Comparing variants of a nanobody against NrdI

The target is NrdI from Alphaproteobacteria, a flavodoxin-like protein associated with ribonucleotide reductase.

Target sequence: MIPIYFYSSGTGNTLKLAEKLDRPVIRIPIRQDDPLPVPDGPFVLMVPTYGDGNGRGIVPKRVIHFLNDPENRKYLRGVVGTGNRNFGTLFCQAARIVAQKCGVPVLHMAELAGTAADVRAINDILARL

Starting nanobody (VHH): EVQLVESGGGLVQPGGSLRLSCAASGFTFSGYGMSWVRQAPGKGLEWIGRINFDGDAIYNPSLKSLVTISRDNSKNTLYLQMNSLRAEDTATYYCARNKFSFDDSDENVLDYWGQGTTVTVSS

Predicted starting complex, target first:
Amino acid sequence: MIPIYFYSSGTGNTLKLAEKLDRPVIRIPIRQDDPLPVPDGPFVLMVPTYGDGNGRGIVPKRVIHFLNDPENRKYLRGVVGTGNRNFGTLFCQAARIVAQKCGVPVLHMAELAGTAADVRAINDILARL
Amino acid sequence: EVQLVESGGGLVQPGGSLRLSCAASGFTFSGYGMSWVRQAPGKGLEWIGRINFDGDAIYNPSLKSLVTISRDNSKNTLYLQMNSLRAEDTATYYCARNKFSFDDSDENVLDYWGQGTTVTVSS
């Protein structure tokens, strides 16, 4: 069963979505002095768009540090985006950037903490990986 | 330590073909894009092309018909196939690693280079 590694800011929407899923979830911690998790097999990343309003720093820094390690990148199989539609064209942009840079697909995009339909879609997609 | 070692250079007649190899060590080869660059005697560097870690390649348009870049991640080896060689293809050919970065300003940055292998195209 492929786990989800996820980042969630202080608002906790991505954490709330992760808690609804039918699989192991591992948090990429916010604090820079907390150790990053180390994948030992295939995984999917769930990442929020970090909306500062200026279009810069869209991918959370902890996610960047996690993926700068090529030993982690070799296990990445896809990205699930979370976001806020109030960001307009930046909705789930972090997931699109990660997918582009790492050569993996965007598997799903959900607003905020996601709906029951989002949970079903994510569980179905990951079961087929 | 990151090492890139080119091989396969030498003398070839006009119209001939040549395959260069680049043996990589000291890093996770499959996690990086790779480039070939050449330098003709007395001239500047000319970018030949780049191959992503998944095998998708982008070429300098002026060289696209002459070259094919490939990689074998199981052997940590990058290849440059050159065909229909001409005297102007005489150069030192370098293998280089593309920097991995989420910063768009680092696109096309080459962070480690080999020593190069010399190709001479002459009758």
């Amino acid at each position: 069963m492929i786990p989800i590694y996820f980042y969630s800011s202080g608002t906790g929407n991505t954490l709330k979505l992760a808690e609804k899923l039918d699989r192991p979830v591992i948090r990429i911690p916010i604090r820079q002095d907390d150790p990053l998790p180390v994948p030992d097999g295939p995984f999917v990343l769930m990442v929020p768009t970090y909306g500062d309003g200026n279009g810069r720093g869209i991918v959370p820094k902890r996610v960047i540090h996690f993926l700068n390690d090529p030993e982690n990148r070799k296990y990445l199989r896809g990205v699930v985006g979370t976001g806020n539609r109030n960001f307009g064209t930046l909705f789930c942009q972090a997931a699109r950037i990660v997918a582009q840079k790492c050569g993996v697909p965007v598997l799903h995009m959900a607003e905020l903490a996601g709906t029951a339909a989002d949970v079903r879609a994510i569980n179905d997609i990951l079961a087929r990986l | 330590e990151v090492q890139l070692v080119e091989s396969g250079g030498g003398l070839v007649q006009p119209g001939g073909s040549l395959r260069l190899s680049c043996a990589a060590s000291g890093f996770t080869f499959s996690g990086y894009g790779m480039s070939w660059v050449r330098q003709a005697p007395g001239k500047g560097l000319e970018w030949i092309g780049r191959i992503n870690f998944d095998g998708d390649a982008i070429y300098n348009p002026s060289l696209k018909s002459l070259v094919t870049i490939s990689r074998d991640n199981s052997k940590n080896t990058l290849y440059l196939q050159m065909n229909s060689l001409r005297a102007e293809d005489t150069a030192t050919y370098y293998c280089a690693r593309n920097k991995f970065s989420f910063d768009d300003s680092d696109e096309n940055v080459l962070d480690y280079w080999g020593q190069g292998t010399t190709v001479t195209v002459s009758s």

Every structure and effect on binding described here is a computed estimate, plausible perhaps, but not measured. Residues are numbered sequentially along each chain, not by an antibody scheme.

The starting design rests all three CDR loops on a mostly helical patch of NrdI. In CDR1, T28 and Y32 lie against target P70, T28 hydrogen-bonds to target E71, and the backbone of G31 hydrogen-bonds to target R73. In CDR2, F53 covers target C102 and G103. In CDR3, F100 sits against target N68, R73 and C102, while F102 meets target I64, L67, V98 and K101. Binder D104 forms a salt bridge with that same lysine. Each variant is made from, and compared with, the best design so far, called the baseline.

1. F100→V in CDR3 is predicted to be severely damaging. The phenylalanine ring lies against target N68, R73 and C102, whereas with valine the nanobody cannot be placed reliably. Valine is also hydrophobic, but it is short and branches close to the backbone, so it probably cannot span the same surface. The starting design remains the baseline.

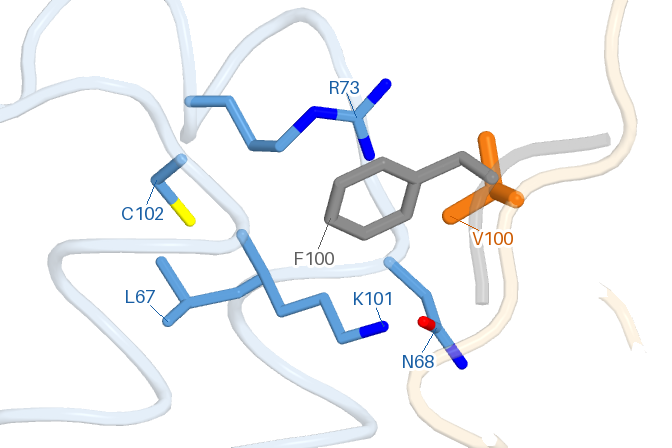
F100→V overlaid on the baseline pose near target L67, N68, R73, K101 and C102, with the old side chain gray, the new one orange and target residues blue. Dashes in these pictures mark polar contacts in a single prediction; a bond that most other predictions lack is treated as absent in the text.

2. F100→A is also predicted to be highly damaging, and is dropped. Alanine leaves only a methyl group where the ring met target N68, R73 and C102, and no dependable binding arrangement emerges. Because this change removes the ring without adding bulk elsewhere, it suggests that the ring's packing supports the interface.

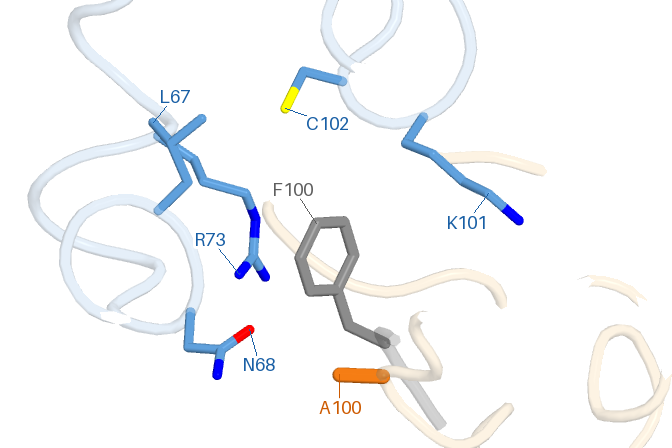
F100→A overlaid on the baseline pose near target L67, N68, R73, K101 and C102.

3. D54→S in CDR2, with D104→P and E107→D in CDR3, is predicted to be advantageous. Binder D54 has no stable contact, but S54 hydrogen-bonds to the backbone of target G103. The salt bridge to target K101 changes hands: P104 only grazes the lysine, while D107 pairs with it, which E107 does not. Binder N52 also gains packing and a hydrogen bond to the backbone of target G103, and binder F53 now meets target R73. Proline may stiffen CDR3 and serine may let CDR2 settle closer, but their shares cannot be separated. All three changes enter the baseline.

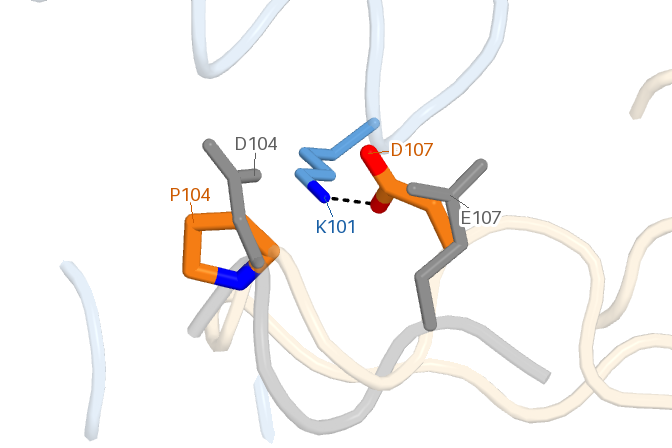
D104→P and E107→D beside target K101.

4. Combining S54→T in CDR2 with F100→I and S101→Q in CDR3 is predicted to be very damaging. In the baseline, S54 bonds to target G103, S101 brushes target K101, and F100 rests on target R73, K101 and C102. The variant has no trustworthy placement and is set aside. Losing the ring is the natural suspect, given the valine and alanine results, though the other changes may contribute.

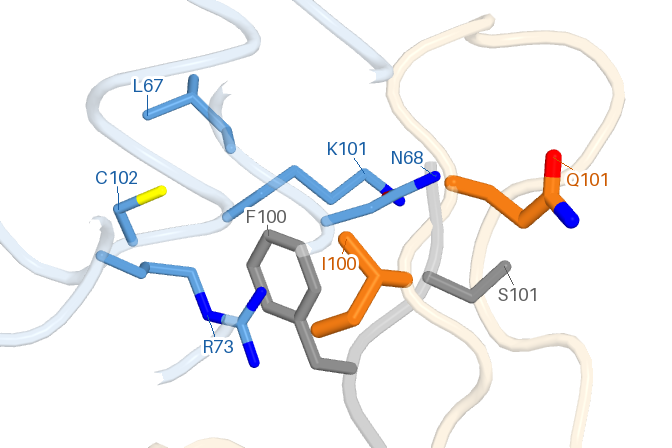
F100→I and S101→Q near target L67, N68, R73, K101 and C102.

5. F100→Q alone is predicted to be strongly damaging, so the baseline stands. The ring's contacts with target R73, K101 and C102 give way to an uncertain complex. Glutamine reaches farther than valine or alanine, but it is flexible and polar, so length apparently cannot replace a flat, nonpolar face.

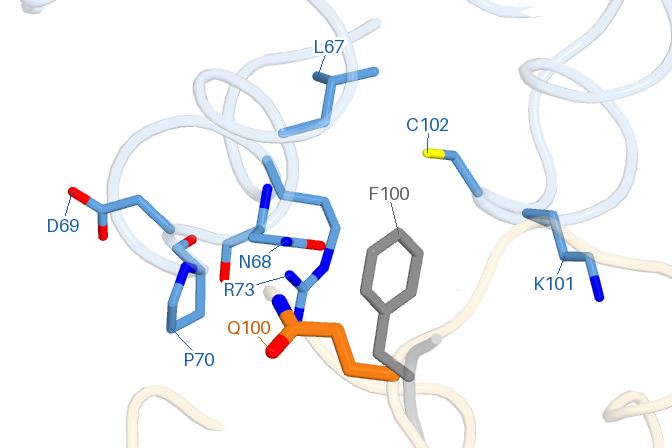
F100→Q overlaid on the baseline pose, with target residues including N68, R73, K101 and C102.

6. T28→V and G31→E in CDR1, together with S101→D in CDR3, are predicted to be severely damaging and are not kept. No reliable pose remains to inspect. Valine lacks the hydroxyl with which T28 can bond to target E71, and glutamate may crowd the spot where the G31 backbone meets target R73. Aspartate adds a charge where S101 only skims target K101. Acidic side chains might seem suited to these basic neighbours, but this combination shows no benefit.

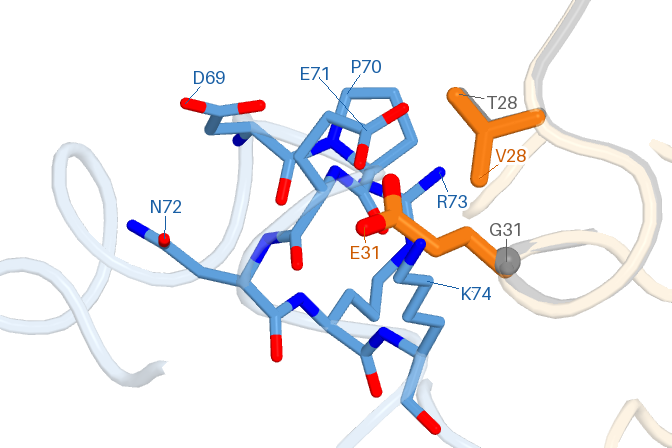
T28→V and G31→E overlaid on the baseline pose beside target residues D69 through K74.

7. The variant carrying S30→Y and Y32→D in CDR1 plus F100→Q in CDR3 is predicted to be highly damaging. It enlarges a residue that lightly touches target K74 and removes the rings lying on target P70 and on target R73, K101 and C102. Its position on NrdI is unresolved. F100→Q is very damaging alone, so the result says little about the CDR1 changes. The baseline holds.

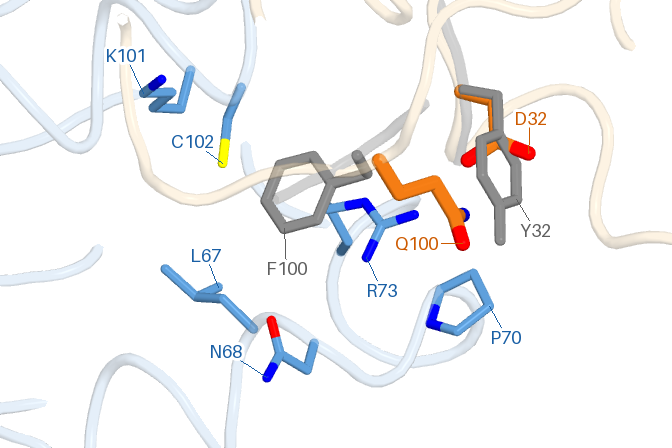
F100→Q and Y32→D overlaid on the baseline pose near target N68, P70, R73, K101 and C102.

8. Y32→D by itself is predicted to be tolerated, leaving the design about level with the baseline. This CDR1 position gives up packing against target P70 and forms a salt bridge with target R73. One interaction plausibly compensates for the other, and the result shows why a change should not be judged solely from a combination. With no clear gain, Y32 stays.

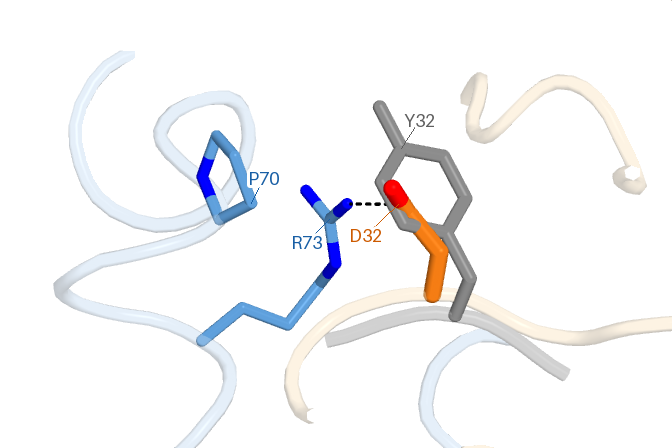
Y32→D beside target P70 and R73.

9. T28→N and S30→R in CDR1, with D107→R in CDR3, are predicted to be very damaging. In the baseline, T28 engages target P70 and E71, S30 grazes target K74, and D107 pairs with target K101. The variant yields no dependable complex. It removes the acid of a salt bridge and puts arginines near target lysines, so repulsion is a reasonable inference, although no change is isolated. None is carried forward.

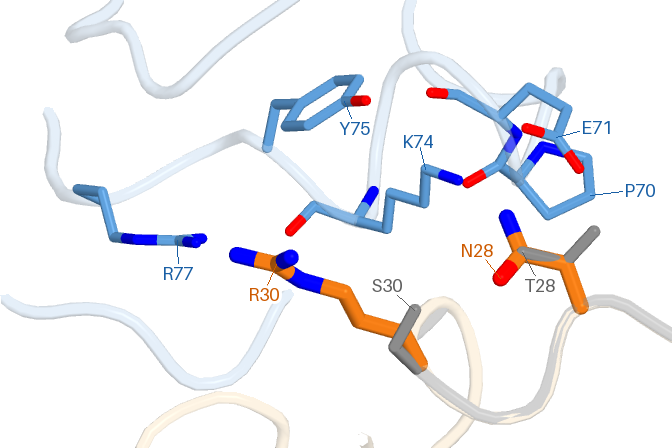
T28→N and S30→R overlaid on the baseline pose near target P70, E71, K74, Y75 and R77.

10. S54→G in CDR2 is predicted to be tolerated, with essentially no change. Serine's hydrogen bond to the backbone of target G103 disappears, and glycine keeps only a faint contact there. That bond therefore seems dispensable and is unlikely to explain the gain in variant 3 on its own. The baseline retains S54.

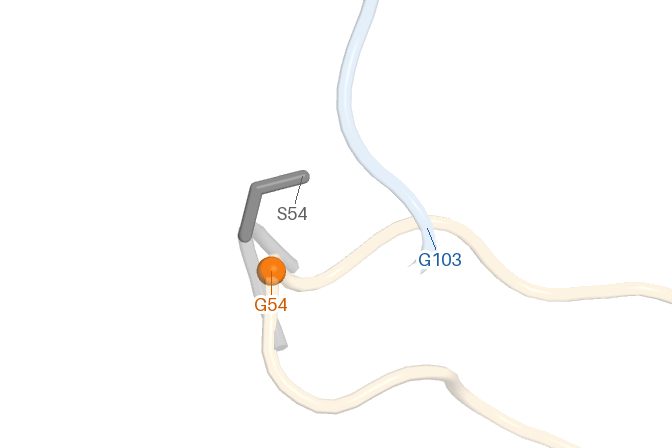
S54→G beside target G103.

11. Y32→V in CDR1, with F100→L and F102→V in CDR3, is predicted to be severely damaging and is discarded. Smaller aliphatic groups replace Y32 on target P70, F100 on target R73, K101 and C102, and F102 on target I64, L67, I97, V98 and K101. The nanobody no longer has a well-defined position. Hydrophobicity without the matching size and shape appears insufficient, though the separate cost of changing F102 is unknown.

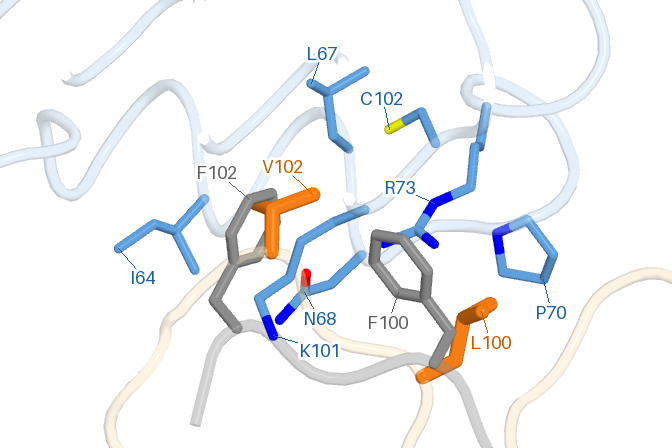
F102→V and F100→L with target residues including I64, L67, R73, K101 and C102.

12. F100→Y is predicted to be strongly damaging, and phenylalanine stays. Tyrosine keeps the ring that meets target R73, K101 and C102, adding only a hydroxyl, yet no convincing pose results. The site may lack room or a hydrogen-bond partner for that group. Taken with the smaller replacements, this suggests a close fit around phenylalanine.

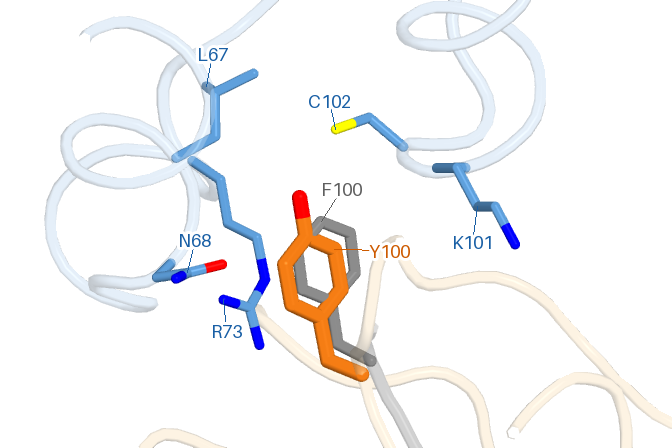
F100→Y near target L67, N68, R73, K101 and C102.

13. S30→E, F53→Y and F100→Y, one in each CDR, are together predicted to be highly damaging. Glutamate could in principle pair with target K74, which S30 brushes, and tyrosine could preserve the packing of F53 on target R73 and C102. The complex is too uncertain to show either. F100→Y could account for the loss by itself, and the baseline is unchanged.

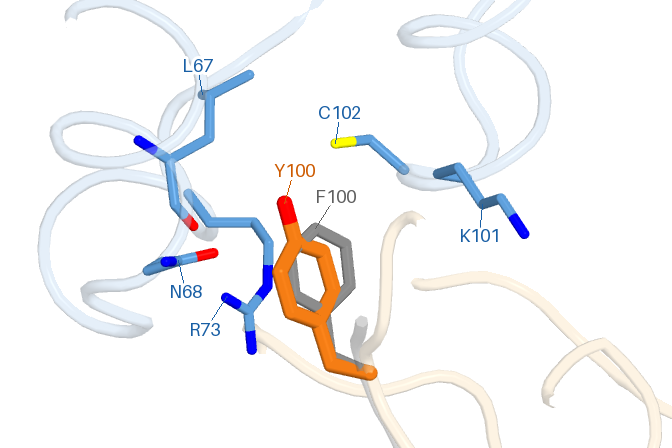
The F100→Y change of this variant, with target L67, N68, R73, K101 and C102.

14. G33→L in CDR1 is predicted to be strongly advantageous. Glycine makes no lasting contact, whereas leucine lies against target C102 and G103, probably filling unused space with a nonpolar side chain. Other binder residues gain packing too: S30 and F53 against target K74, and S54 against target R77. This suggests that CDR1 and CDR2 both sit more snugly. L33 joins the baseline.

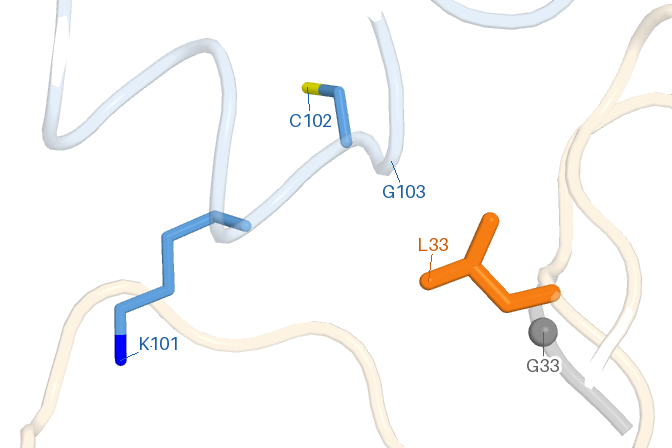
G33→L beside target K101, C102 and G103.

15. G31→N in CDR1 is predicted to be severely damaging, so G31 is retained. The glycine bonds to target R73 through its backbone, and with asparagine the nanobody has no reliable placement. Asparagine has the same backbone groups, so that contact alone does not explain the loss. A side chain may crowd the target or alter the loop's shape, which would also fit the variant containing G31→E.

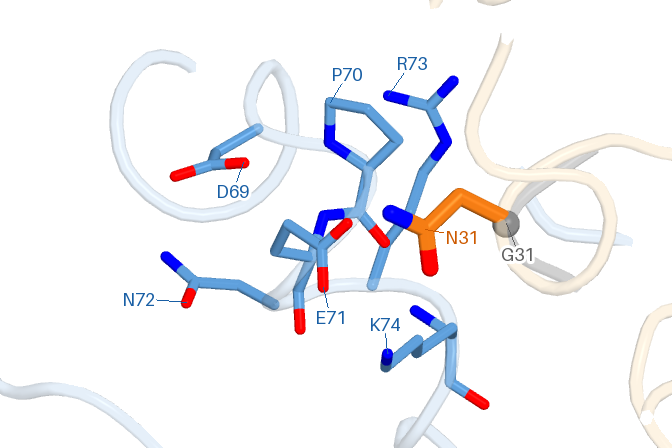
G31→N overlaid on the baseline pose beside target residues D69 through K74.

The best design overall is variant 14, which carries G33→L, D54→S, D104→P and E107→D. It is predicted to be far better than the start, and its interface is modelled with confidence.

Final sequence: EVQLVESGGGLVQPGGSLRLSCAASGFTFSGYLMSWVRQAPGKGLEWIGRINFSGDAIYNPSLKSLVTISRDNSKNTLYLQMNSLRAEDTATYYCARNKFSFDPSDDNVLDYWGQGTTVTVSS

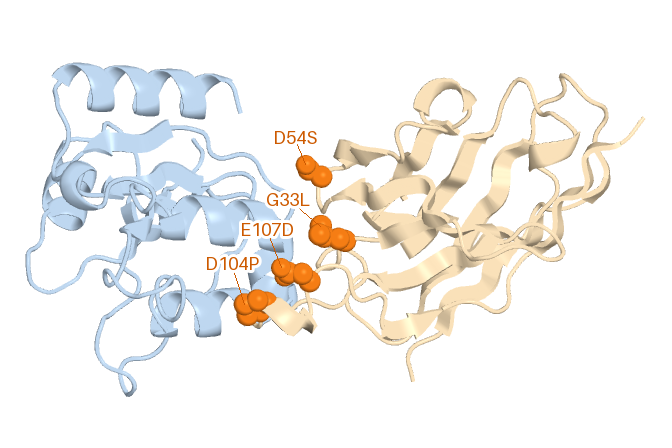
The whole final complex, with the target pale blue, the binder pale orange and side chains that differ from the start as orange spheres.

On this face of NrdI, the predictions favor a closely fitted nonpolar core. Binder position 100 calls for phenylalanine, lying against target L67, N68, R73, K101 and C102, and position 33 does much better with leucine than glycine over target C102 and G103. Binder F102 covers the hydrophobic patch around target I64, L67, I97 and V98, and F53 meets target R73, K74 and C102, though neither ring is tested alone.

Around that core, the favored design keeps glycine at binder position 31 with its backbone bond to target R73, hydrogen bonds from T28 to target E71 and from N52 to target G103, and an acid at 107 facing target K101. There is some freedom at binder positions 32 and 54, which accept aspartate and glycine respectively, at least before L33 is added. The predictions argue against smaller, polar or hydroxyl-bearing replacements for F100, against adding a side chain at G31 and, less certainly, against placing positive charges near the target's lysines.